The starting design is an 81-residue minibinder that lays two helices against a mostly helical surface of its target, a bacterial R3H domain-containing protein.

Starting design: SEEEEEERRRRKLRRVSAFLRLLYARLKEIKKELRRELEEEGGDGEDSEEKKEMLGEIEEVMAFVARLIRHYRRRIAEAEQ

Target: MDIEDSLEEVLKTLLKHLEFPFSKIAITEEEKDNFDINIKCDNPSMLIGYHGENIQALQHLLKVIIWKQCENEKFNILLDIDDYRKRQEENVINLTARKVEMARKTGRKQILPPMSPYFRRKIHLYCMGAGFDDIETSSEGEDDRRHVVIKLK

The binder's first helix reaches from target His17, Leu18 and Glu19 across Leu61 to Trp67 and Lys68, while its second follows the target helix from Trp67 back to Glu53. All structures and binding outcomes described here are computer predictions, and none has been measured. Each candidate makes one binder mutation in the reference, the best design up to that point.

## Candidate 1: p.Val16Ile

Val16, in the binder's first helix, rests against target Leu18. Isoleucine leaves predicted binding about the same, and valine stays. The extra carbon extends the contact to target Glu19, so there appears to be room here but little reward for filling it.

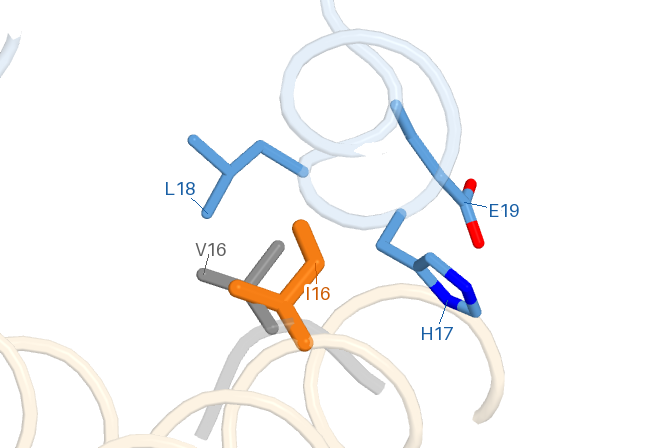
p.Val16Ile beside target His17, Leu18 and Glu19, with the old side chain gray, the new one orange and target residues blue. These views use one predicted model apiece and draw its polar contacts as dashes; the discussion ignores those that don't recur across predictions.

## Candidate 2: p.Arg26Tyr

Arg26, also in the binder's first helix, only grazes target Lys68. Tyrosine is expected to help, and this candidate becomes the reference. The ring lightly touches target Ile65 and Lys68, and binder Ile30 now settles against Lys68, although binder Glu50 and Lys51 lose their packing with target Trp67. Removing a positive charge beside the lysine may ease repulsion and let the helix sit more snugly.

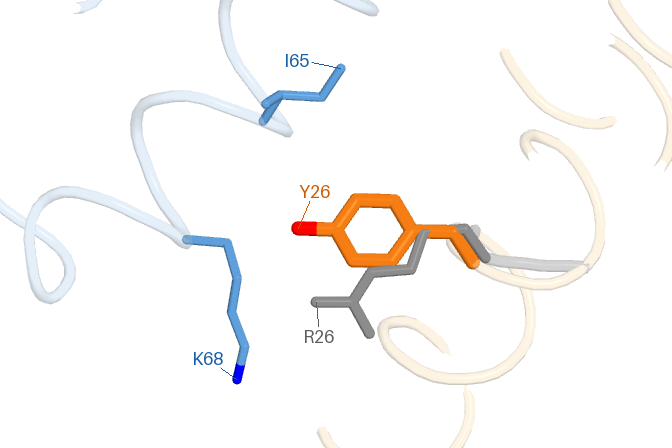
p.Arg26Tyr with target Ile65 and Lys68.

## Candidate 3: p.Glu50Gln

In the second helix, binder Glu50 hydrogen-bonds to target Trp67 and lies against Lys74. With its neutral counterpart, the design is about as likely to bind, by the model, and the reference stands. Gln50 trades those contacts for packing against Trp67, which suggests that neither the charge nor the hydrogen bond is essential.

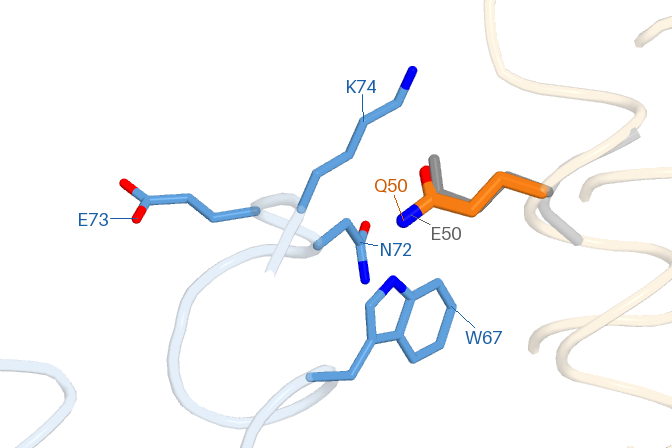
p.Glu50Gln with target Trp67, Asn72, Glu73 and Lys74.

## Candidate 4: p.Phe64Thr

Further along the second helix, binder Phe64 covers target Asn54 and Ala57. Threonine is expected to hurt greatly and is dropped. It only brushes target Glu53, and the binder shifts: its first helix gives up contacts with target Leu18 and Glu19 and meets Met46 and Leu47. The large ring probably helps fix the position of the whole binder.

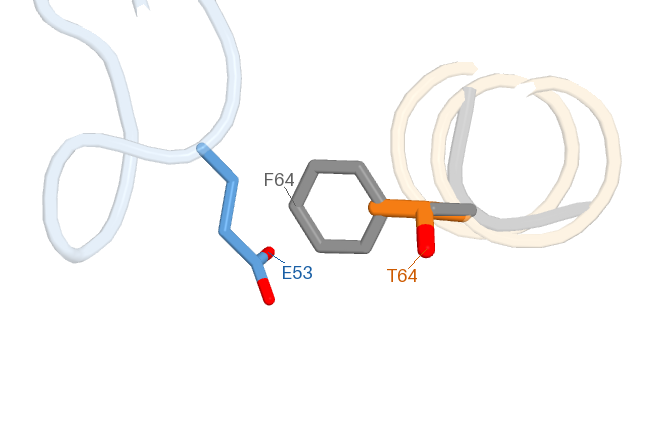
p.Phe64Thr near target Glu53, with the old binder superimposed on the new pose.

## Candidate 5: p.Glu33Tyr

Glu33, in the binder's first helix, forms a salt bridge with target Lys68. The model finds the tyrosine variant less likely to bind, so glutamate remains. Tyr33 makes glancing contact with target Trp67 and Asn72, and binder Ile30 reaches target Val64. These additions apparently fail to repay the lost charge pair.

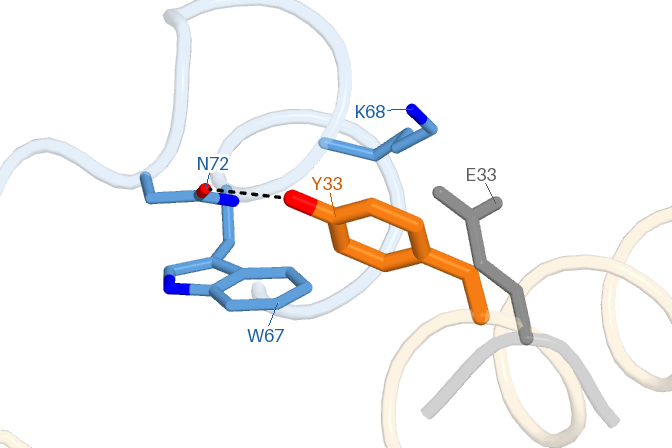
p.Glu33Tyr with target Trp67, Lys68 and Asn72.

## Candidate 6: p.Leu20Asp

Leu20, in the binder's first helix, just reaches target Leu18. Aspartate makes binding far less likely, by the model, and is rejected. The binder can no longer be placed reliably, so its contacts are unknown. A charge beside a hydrophobic patch is a plausible cause, as is aspartate's poor fit in helices.

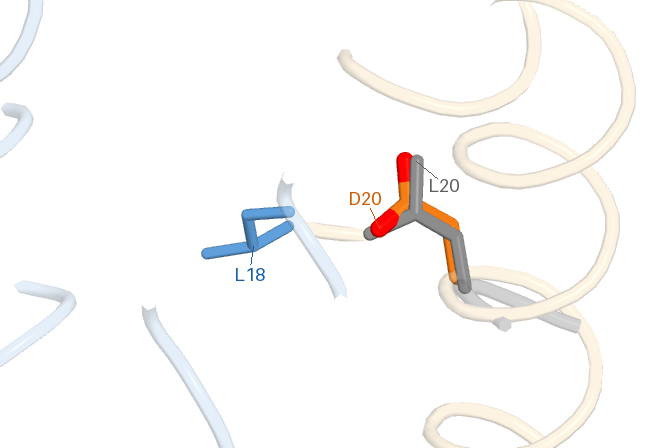
p.Leu20Asp near target Leu18, with the variant superimposed on the reference pose.

## Candidate 7: p.Phe19Met

From the first helix, binder Phe19 nestles among target Leu14, His17 and Leu18. Methionine is expected to hurt badly, and the ring is retained. Met19 keeps only His17, while binder Val16 and Ile30 part from target Glu19 and Lys68, respectively. A slender, flexible chain seems unable to cover this patch as a broad ring does.

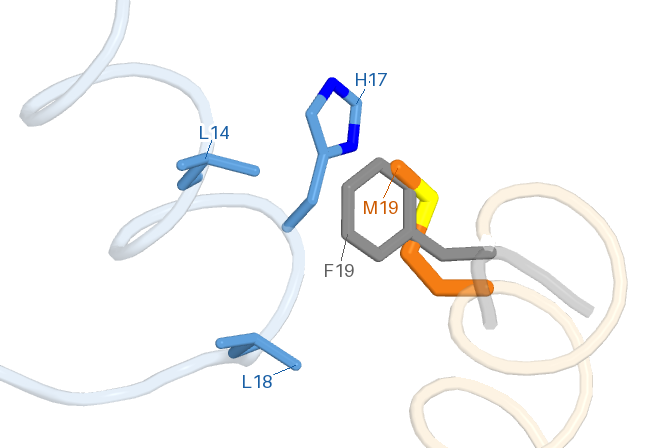
p.Phe19Met with target Leu14, His17 and Leu18.

## Candidate 8: p.Leu20Pro

Here proline replaces binder Leu20, the residue that lightly touches target Leu18. By the model, this candidate is much less likely to bind, and it is set aside. Pro20 has no consistent contact with the target, the binder moves, and its Val16 leaves Leu18. Proline cannot donate a backbone hydrogen bond and probably distorts the helix.

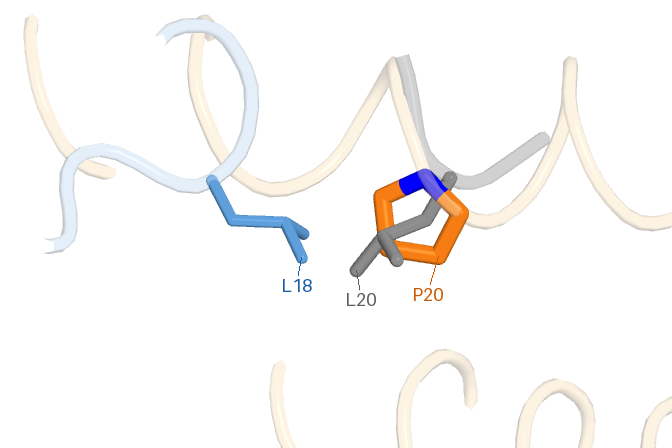
p.Leu20Pro beside target Leu18.

## Candidate 9: p.Lys12Met

Early in the first helix, binder Lys12 lies against Glu19 in a target loop. Methionine is expected neither to help nor to hurt, so lysine stays. Met12 makes the same contact, implying that a long, flexible chain matters more here than a positive charge.

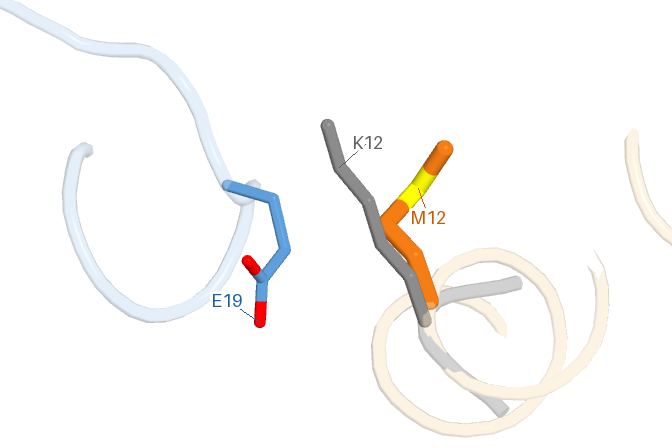
p.Lys12Met beside target Glu19.

## Candidate 10: p.Lys12Tyr

The same binder lysine, resting on target Glu19, now becomes tyrosine. Predicted binding falls sharply, and the mutation is discarded. Tyr12 leaves Glu19 and merely skims target Leu18 and Met46, while binder Val16 loses target Glu19 and binder Ile30 loses target Lys68. Since methionine is tolerated, the rigid, bulky ring is a likelier cause than the missing charge.

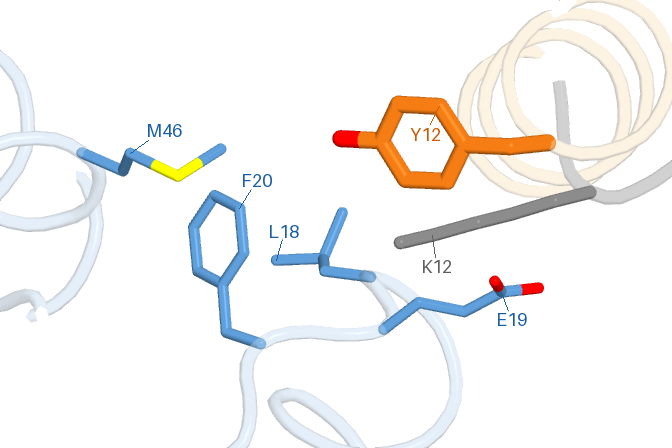
p.Lys12Tyr with target Leu18, Glu19, Phe20 and Met46.

## Candidate 11: p.Leu23Glu

Midway along the first helix, binder Leu23 meets target Leu61. Glutamate is expected to hurt severely and is not kept. The model finds no convincing arrangement for the complex, plausibly because burying a carboxylate against leucine strips it of water without offering a polar partner.

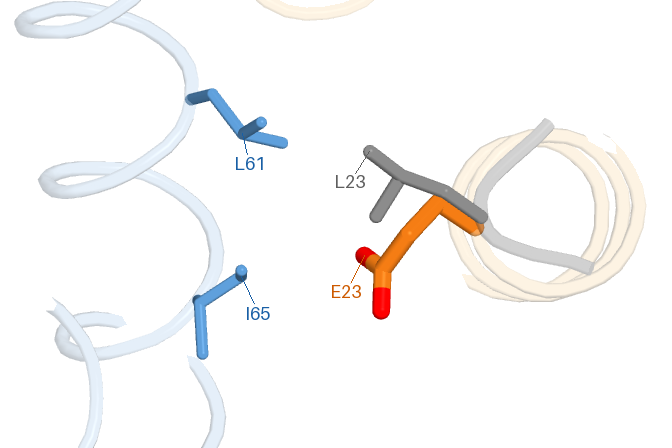
p.Leu23Glu near target Leu61 and Ile65, with the variant superimposed on the reference pose.

## Candidate 12: p.Leu23Phe

Phenylalanine takes the place of binder Leu23, opposite target Leu61. The design is far less likely to bind, by the model, and leucine remains. Again there is no dependable pose to examine. Hydrophobicity alone appears insufficient, and the ring may be too large or the wrong shape for the space.

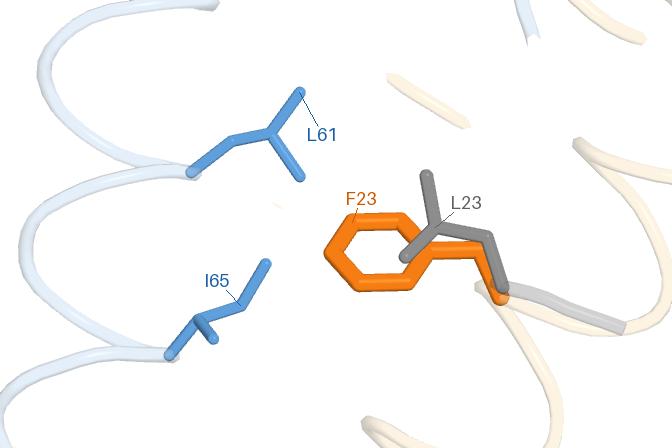
p.Leu23Phe near target Leu61 and Ile65, with the variant superimposed on the reference pose.

## Candidate 13: p.Met54Phe

Met54, in the binder's second helix, lies across target Val64 and Trp67. Phenylalanine is expected to hurt a great deal, so the reference is unchanged. The ring touches both residues, but binder Glu50 loses its hydrogen bond to Trp67 and exchanges packing with target Lys74 for a salt bridge. These contacts do not readily explain so large a loss, though methionine's flexibility may allow a closer fit.

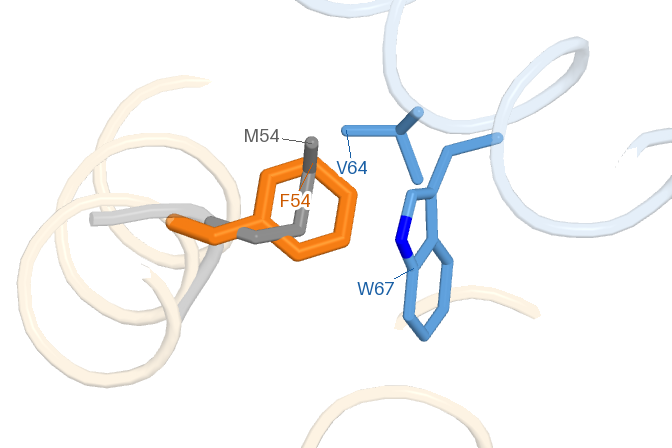
p.Met54Phe with target Val64 and Trp67.

## Candidate 14: p.Phe64Trp

Binder Phe64, which sits over target Asn54 and Ala57, becomes tryptophan. This candidate is more likely to bind, by the model, and becomes the reference, carrying Tyr26 with it. Trp64 keeps both contacts, extends to target Glu53 and hydrogen-bonds to Asn54. The indole probably suits this partly polar patch because it combines a wider aromatic face with an NH donor.

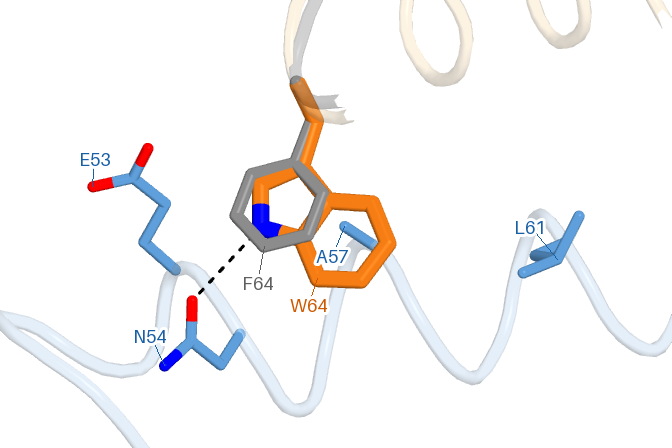
p.Phe64Trp with target Glu53, Asn54, Ala57 and Leu61.

## Candidate 15: p.Glu39Ala

Late in the first helix, binder Glu39 makes no lasting contact with the target. Alanine has little effect on predicted binding and is not adopted. It also stays clear of the target, and the accompanying loss of packing between binder Glu50 and target Lys74 appears to cost little.

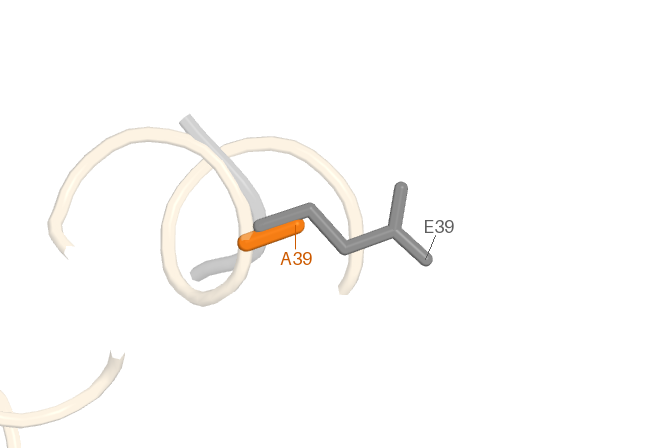
p.Glu39Ala, with no target residue near enough to be drawn.

## Candidate 16: p.Phe19Leu

Leucine replaces binder Phe19, whose ring spans target Leu14, His17 and Leu18. The model makes binding much less likely, and phenylalanine stays. Leu19 holds only His17, and in the other helix binder Trp64 and Arg67 both lose their contacts with target Glu53. As with methionine, a nonaromatic side chain seems to lack the breadth needed to seat the binder.

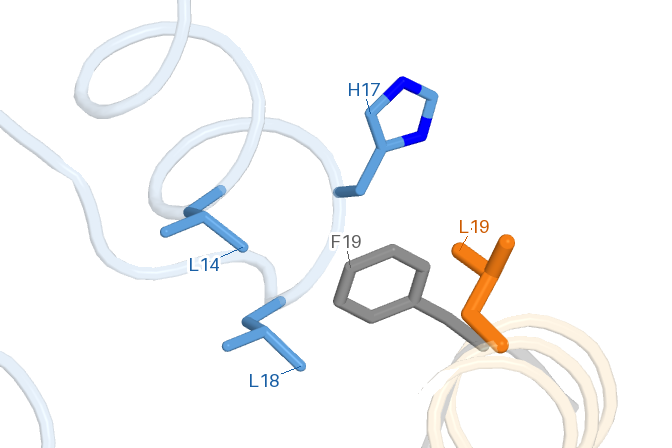
p.Phe19Leu with target Leu14, His17 and Leu18.

## The final design and what the target favors

The best design overall is candidate 14, p.Arg26Tyr + p.Phe64Trp. By the model, it is far more likely to bind than the starting design, and its interface is predicted with confidence.

Final design: SEEEEEERRRRKLRRVSAFLRLLYAYLKEIKKELRRELEEEGGDGEDSEEKKEMLGEIEEVMAWVARLIRHYRRRIAEAEQ

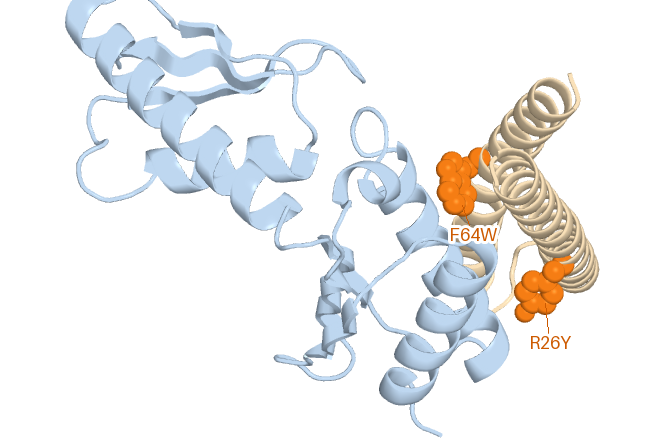
The final complex, with the target pale blue, the binder pale orange and the side chains from p.Arg26Tyr + p.Phe64Trp as orange spheres.

The predictions favor a closely fitted hydrophobic center: binder Phe19 across target Leu14, His17 and Leu18, binder Leu20 beside target Leu18, binder Leu23 on target Leu61, and binder Met54 over target Val64 and Trp67. At binder position 64 they favor a large aromatic residue, with tryptophan, which hydrogen-bonds to target Asn54, the best of those tried. Around target Lys68, they prefer a binder with glutamate at 33 for a salt bridge and tyrosine over arginine at 26.

The model tolerates methionine at binder position 12, isoleucine at 16, alanine at 39 and glutamine at 50, without clear gain. It strongly disfavors acidic residues at 20 or 23, proline at 20, removing the rings at 19 or 64, and introducing rings at 12, 23 or 54.